Point mutations in a nanobody against a Copia-like N-terminal domain protein

The starting design was a 118-residue nanobody that sat against helices and loops of its target, a retrotransposon Copia-like N-terminal domain-containing protein from Cronartium quercuum f. sp. fusiforme. All structures and binding outcomes described here came from computation, and none was measured.

Target sequence: MLMEPNLLVISTLAQRQAAAVNKILSKVTIKKPLDGDSWNTWSDSMDLGLASTMYNSYIITDDLPEGEDKGLHRVVQKCLVTWLISNMNQTESNRALVYLVTYREMGEKLIDYKPALLWSRMCEYHASQSTHKQMSL

Starting nanobody sequence: EVQLVESGGGLVQPGGSLRLSCAASGYTVSNADNGWYRQAPGKGREFVAAILITGFTLYADSVKGRFTISRDNSKNTVYLQMNSLRAEDTAVYYCAADPLYDDDDDYWGQGTQVTVSS

Residues are numbered sequentially along each chain, not by an antibody scheme. The binder's CDR2 lay across the target's Thr82, Ile85, Gln90, Arg95 and Val98. CDR3 reached the target's helical residues Ala18, Lys78 and Cys79 and a loop bearing Lys109 and Leu110. CDR1 met the target's Ile111 and Tyr113, while framework Phe47 rested against its Tyr99 and Tyr103. Each variant carried one binder mutation and was compared with the best design so far.

Thr57Lys, in CDR2, gave a far poorer predicted binder. Threonine had hydrogen-bonded to the target's Arg95, and its backbone to Gln90 and Arg95. A positive charge beside that arginine may have been unfavorable, but the variant could not be placed reliably on the target.

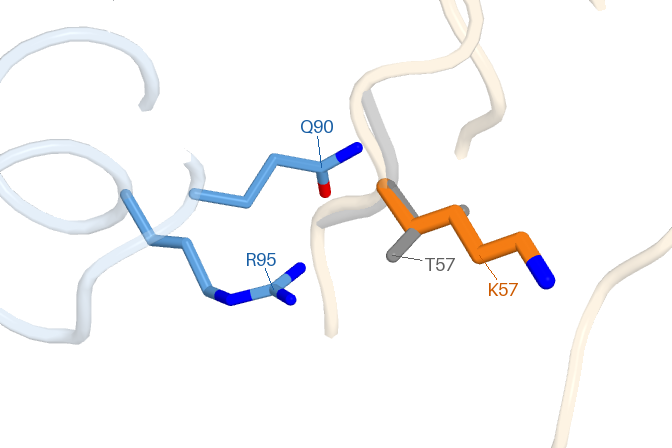
Thr57Lys laid onto the earlier design's pose near the target's Gln90 and Arg95, with the old side chain gray, the new one orange and target residues blue. Each close-up shows one of several predicted models, with close polar atoms joined by dashes; a bond that most other predictions lack is treated as absent in the text.

Asp33Ile, in CDR1, was expected to hurt. Aspartate had touched the target's Ile111 and hydrogen-bonded to Tyr113, whereas isoleucine only leaned against Tyr113. Contacts elsewhere also disappeared, including the bond from binder Thr57 to target Arg95, suggesting that the branched side chain disturbed the wider fit.

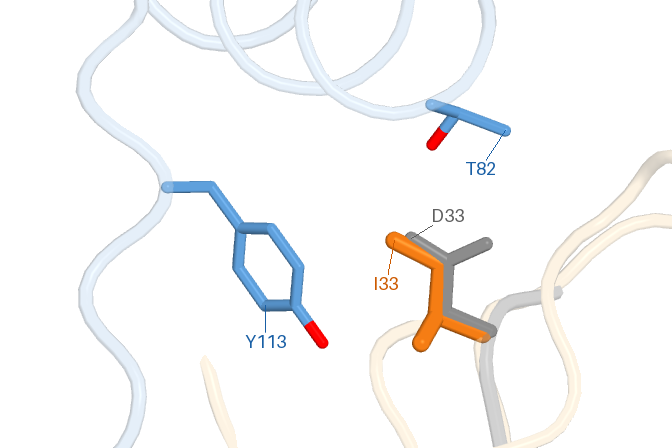
Asp33Ile with the target's Thr82 and Tyr113, the old binder laid onto the new pose.

With Thr54Asp, in CDR2, the modelled interaction got weaker. Threonine had nestled against the target's Thr82, Ile85 and Ser86. Aspartate added a hydrogen bond to the Ser86 backbone but left Thr82, and burying a charge against this helix may have been costly.

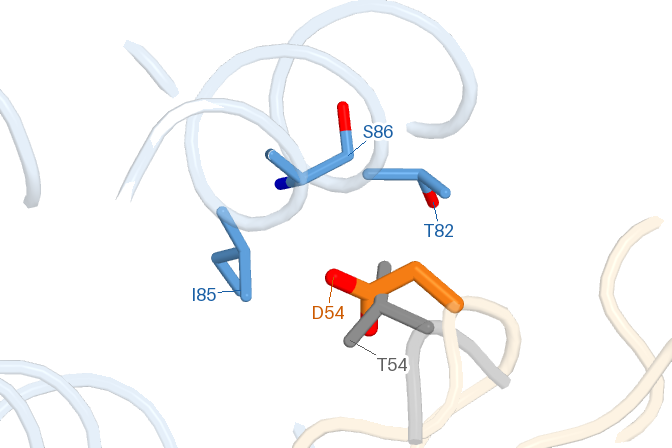
Thr54Asp beside the target's Thr82, Ile85 and Ser86.

Thr54Trp produced a poorer predicted binder. Tryptophan retained the target's Thr82 and Ser86 but not Ile85, and binder Thr57 lost a hydrogen bond to Arg95. The large ring probably fitted this spot less well than compact threonine.

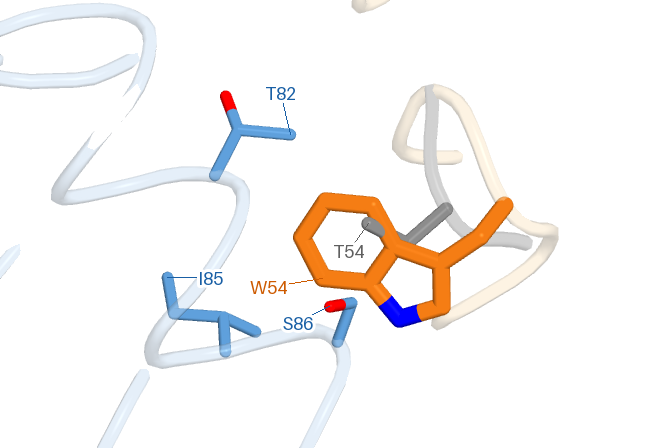
Thr54Trp with the target's Thr82, Ile85 and Ser86.

Phe56Tyr, in CDR2, weakened the modelled interaction. Phenylalanine had sat among the target's Ile85, Gln90, Asn94, Arg95 and Val98. Tyrosine formed hydrogen bonds to the backbone of Met88 and Asn89 but lost Asn94, while binder Leu100 parted from target Tyr113. Accommodating the hydroxyl apparently cost more than its bonds returned.

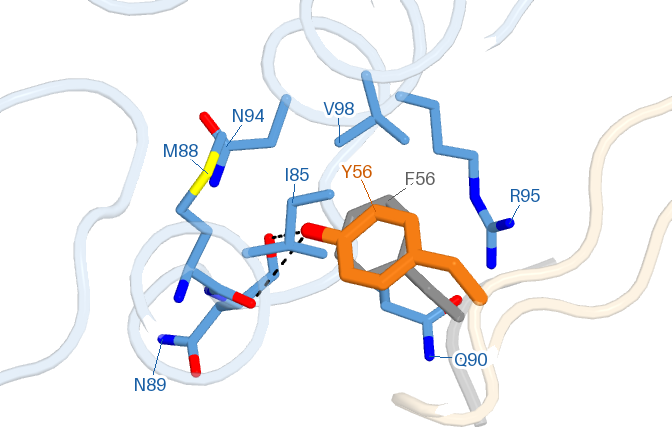
Phe56Tyr among the target's Ile85, Met88, Asn89, Gln90, Asn94, Arg95 and Val98.

Phe56Val was expected to hurt binding. Valine only grazed the target's Ile85, Ser86, Ser93 and Leu97, the nanobody shifted, and the backbone bond from binder Gly55 to target Gln90 was lost. The short side chain seemed unable to anchor CDR2 as the ring had.

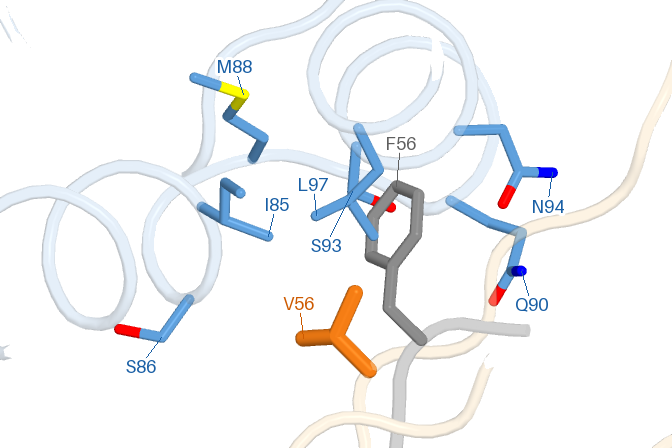
Phe56Val near the target's Ile85, Ser86, Gln90, Ser93, Asn94 and Leu97.

Asp33Ala left predicted binding essentially unchanged and was not retained. Alanine traded the target's Ile111 and Tyr113 for Leu110, and binder Asp102 gained a backbone hydrogen bond to target Lys78. The aspartate's bond to Tyr113 therefore appeared dispensable, so its loss alone was unlikely to explain the isoleucine result.

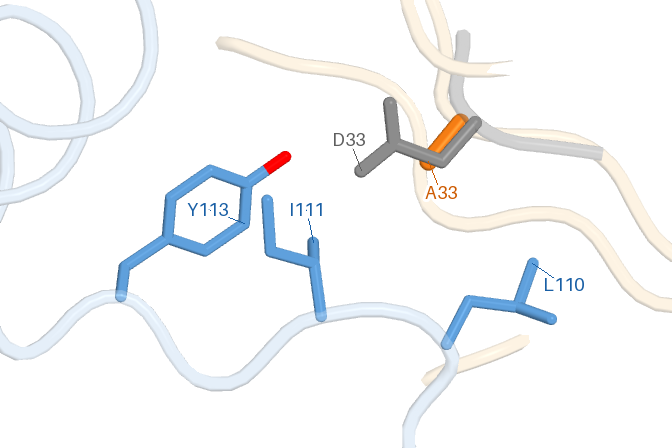
Asp33Ala beside the target's Leu110, Ile111 and Tyr113.

With Tyr101Phe, in CDR3, the modelled interaction got stronger. Tyrosine had touched the target's Gln15, Ala18 and Cys79. Phenylalanine kept Ala18 and Cys79 and exchanged Gln15 for Ala14, Val75 and Lys78. Without the hydroxyl, the ring probably settled better into this largely nonpolar helical patch. The gain came although binder Asp104 lost its salt bridge to Arg74 and binder Asp106 its bond to the Leu110 backbone. This variant became the best design so far.

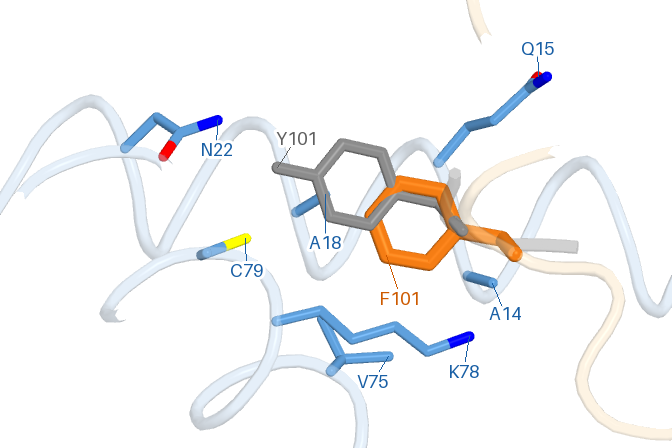
Tyr101Phe among the target's Ala14, Gln15, Ala18, Val75, Lys78 and Cys79.

Asp104Gly, in CDR3, gave a poorer predicted binder. The aspartate by then only brushed the target's Lys109, and glycine made a backbone hydrogen bond to it. However, binder Leu100 lost target Tyr113 and binder Phe101 lost target Lys78, hinting that the aspartate helped shape the loop.

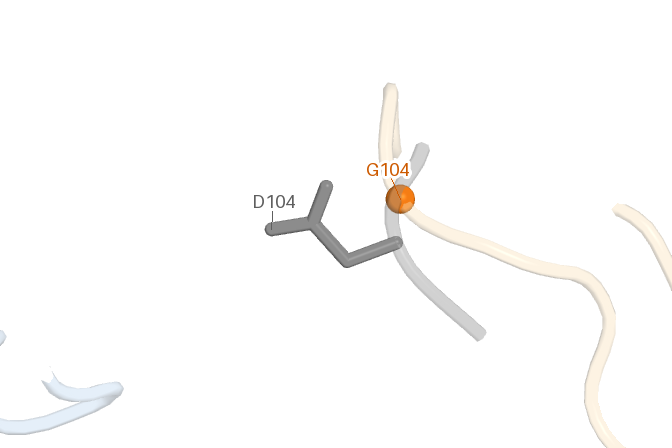
Asp104Gly, with no target residue close enough to be drawn.

Asp104Ser was expected to hurt. Serine made similarly marginal contact with the target's Lys109, and binder Asp106 regained its bond to the Leu110 backbone. The same Leu100 and Phe101 contacts vanished as with glycine, supporting an indirect role for the aspartate.

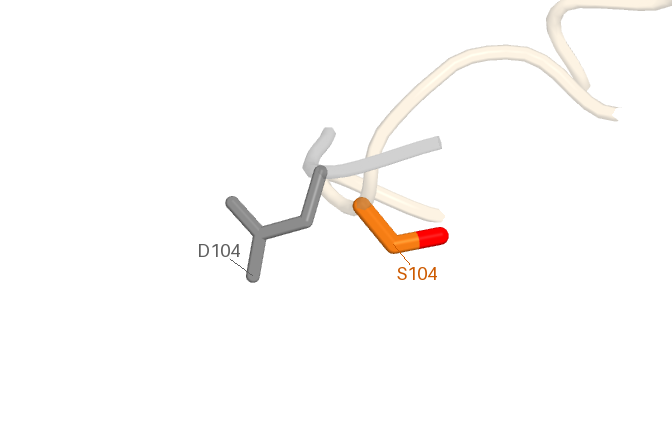
Asp104Ser, with no target residue near enough to appear.

Thr54Gly made the modelled interaction weaker. Threonine had rested on the target's Thr82 and Ser86, whereas glycine held no lasting contact, and binder Phe101 lost target Lys78. Together with the aspartate and tryptophan variants, this suggested a need for a small, uncharged side chain with enough bulk to reach the helix.

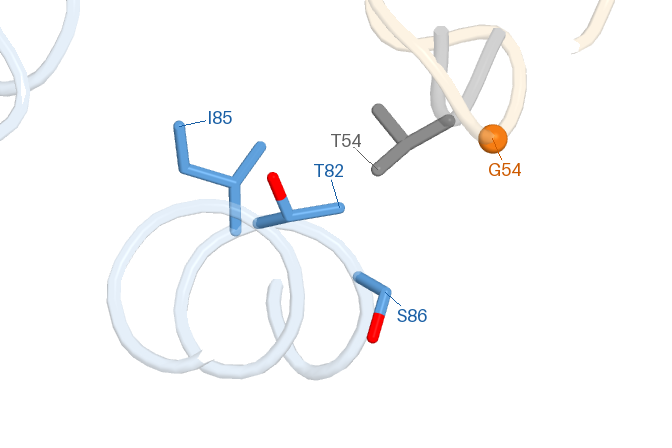
Thr54Gly near the target's Thr82, Ile85 and Ser86.

Thr57Tyr yielded a poorer predicted binder. Tyrosine lay against the target's Gln90 and kept the backbone bond to it, but lost threonine's side-chain bond to Gln90 and backbone bond to Arg95. As with lysine, a long side chain seemed ill suited to this close polar network.

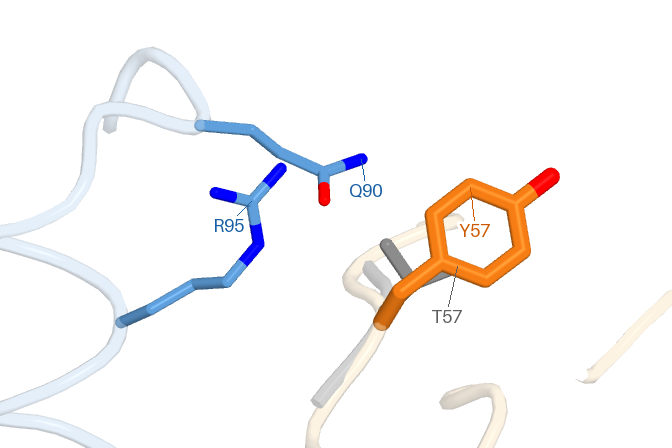
Thr57Tyr beside the target's Gln90 and Arg95.

Asp106Leu, in CDR3, was expected to help. Aspartate had contacted only the target's Lys109, forming a salt bridge, whereas leucine lay along Glu108, Lys109 and Leu110. Broader nonpolar contact with this loop probably outweighed the ion pair, and removing a negative charge near Glu108 may have contributed. The mutation was carried forward with Phe101.

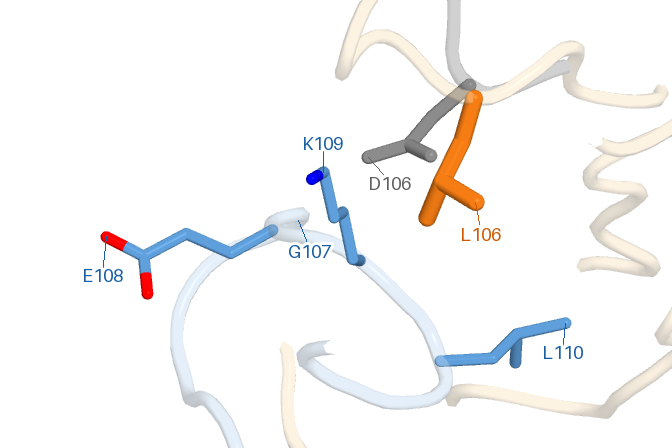
Asp106Leu against the target's Gly107, Glu108, Lys109 and Leu110.

Leu58Ile, in CDR2, gave a better predicted binder. Leucine had touched the target's Arg95 and Val98, and isoleucine touched Val98 and Tyr99. Branching closer to the backbone may have matched this hydrophobic stretch of helix more closely. The best design so far now contained Ile58, Phe101 and Leu106.

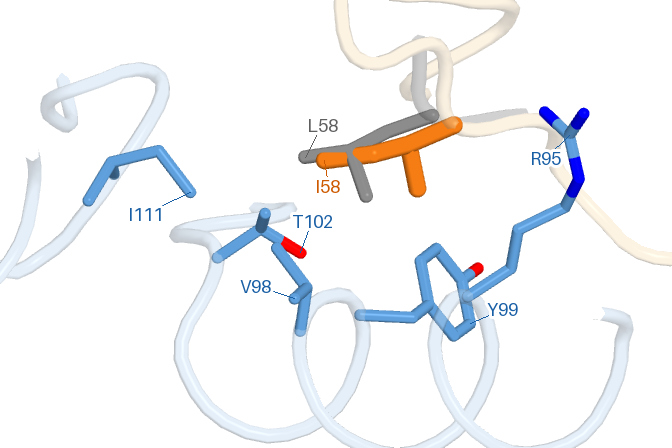
Leu58Ile near the target's Arg95, Val98, Tyr99, Thr102 and Ile111.

With Phe56Leu, the modelled interaction got weaker. Leucine preserved contact with the target's Ile85, Gln90 and Val98 but did not reach Asn94 or Arg95, although binder Thr54 regained Ile85. Hydrophobicity without the ring's breadth appeared insufficient.

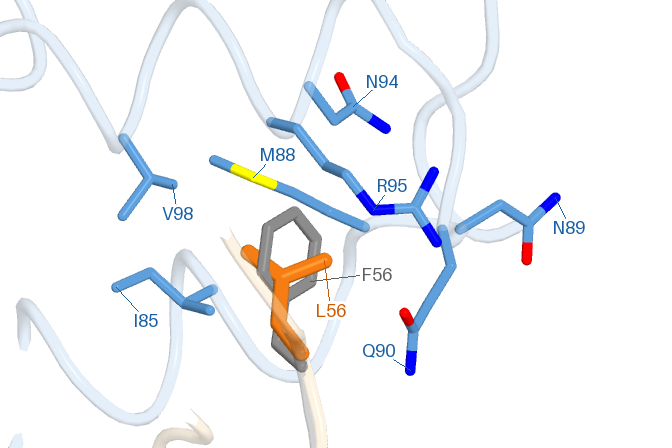
Phe56Leu among the target's Ile85, Gln90, Asn94, Arg95 and Val98.

Phe56Tyr, now tested in this background, was expected to hurt. Tyrosine added contact with the target's Met88 and replaced the close fit against Asn94 with a hydrogen bond to its backbone, while binder Thr54 lost target Ser86. The hydroxyl had found a different partner, yet again seemed to unsettle other contacts.

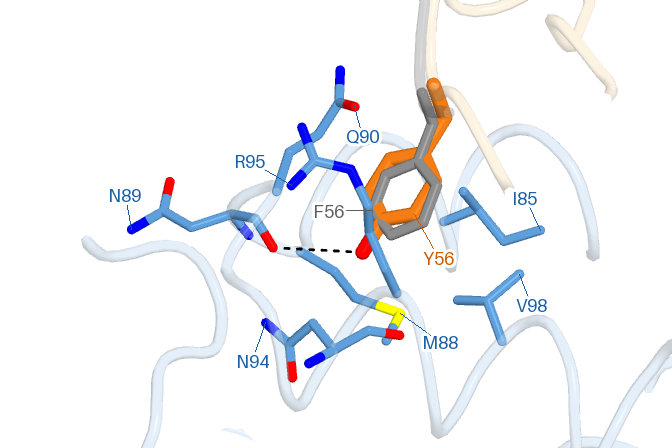
Phe56Tyr with the target's Ile85, Met88, Gln90, Asn94, Arg95 and Val98.

Leu106Asp, which restored the original residue, made the modelled interaction much weaker. Aspartate touched the target's Lys109 without a salt bridge and lost Glu108 and Leu110. Binder Phe47 also left target Arg104, and contacts gained by binder Asp33, Phe47 and Leu100 did not compensate. This reinforced the inference that the loop preferred a nonpolar partner.

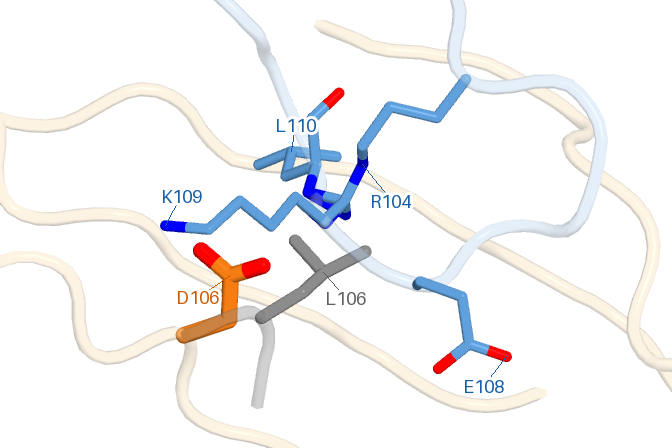
Leu106Asp near the target's Arg104, Glu108, Lys109 and Leu110.

Phe56Asn gave a much poorer predicted binder. Asparagine retained the target's Ile85 and Gln90 but lost Asn94, Arg95 and Val98. Binder Gly55 lost its backbone bond to Gln90, and Phe47 and Thr54 also lost contacts. A small polar group probably left the pocket underfilled and loosened CDR2.

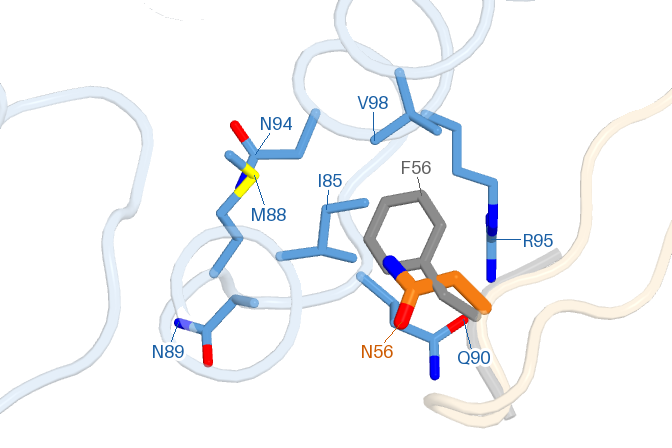
Phe56Asn among the target's Ile85, Gln90, Asn94, Arg95 and Val98.

The best design overall combined Tyr101Phe, Asp106Leu and Leu58Ile. It was a far better predicted binder than the start, and its interface was modelled with confidence.

Final nanobody sequence: EVQLVESGGGLVQPGGSLRLSCAASGYTVSNADNGWYRQAPGKGREFVAAILITGFTIYADSVKGRFTISRDNSKNTVYLQMNSLRAEDTAVYYCAADPLFDDDDLYWGQGTQVTVSS

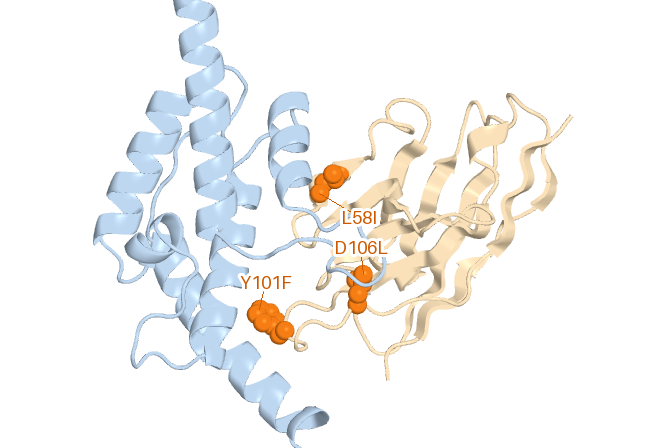
The whole final complex, with the target pale blue, the binder pale orange and the side chains that differ from the start as orange spheres.

For this target, the predictions favored well-fitted nonpolar side chains at the binder's main contact points. These were Phe56 in the pocket between the target's Ile85 and Val98, Ile58 against Val98 and Tyr99, Phe101 on the patch of Ala14, Ala18, Val75 and Cys79, and Leu106 along Glu108 to Leu110. They also favored compact threonines at binder positions 54 and 57, the latter hydrogen-bonding to the target's Gln90 and Arg95, and aspartate at 104 despite its minimal direct contact. Binder position 33 accepted aspartate or alanine but not isoleucine. The predictions argued against a ring hydroxyl at 56 or 101, smaller residues at 56, long side chains at 57, a negative charge at 54 or 106, and either glycine or a bulky ring at 54.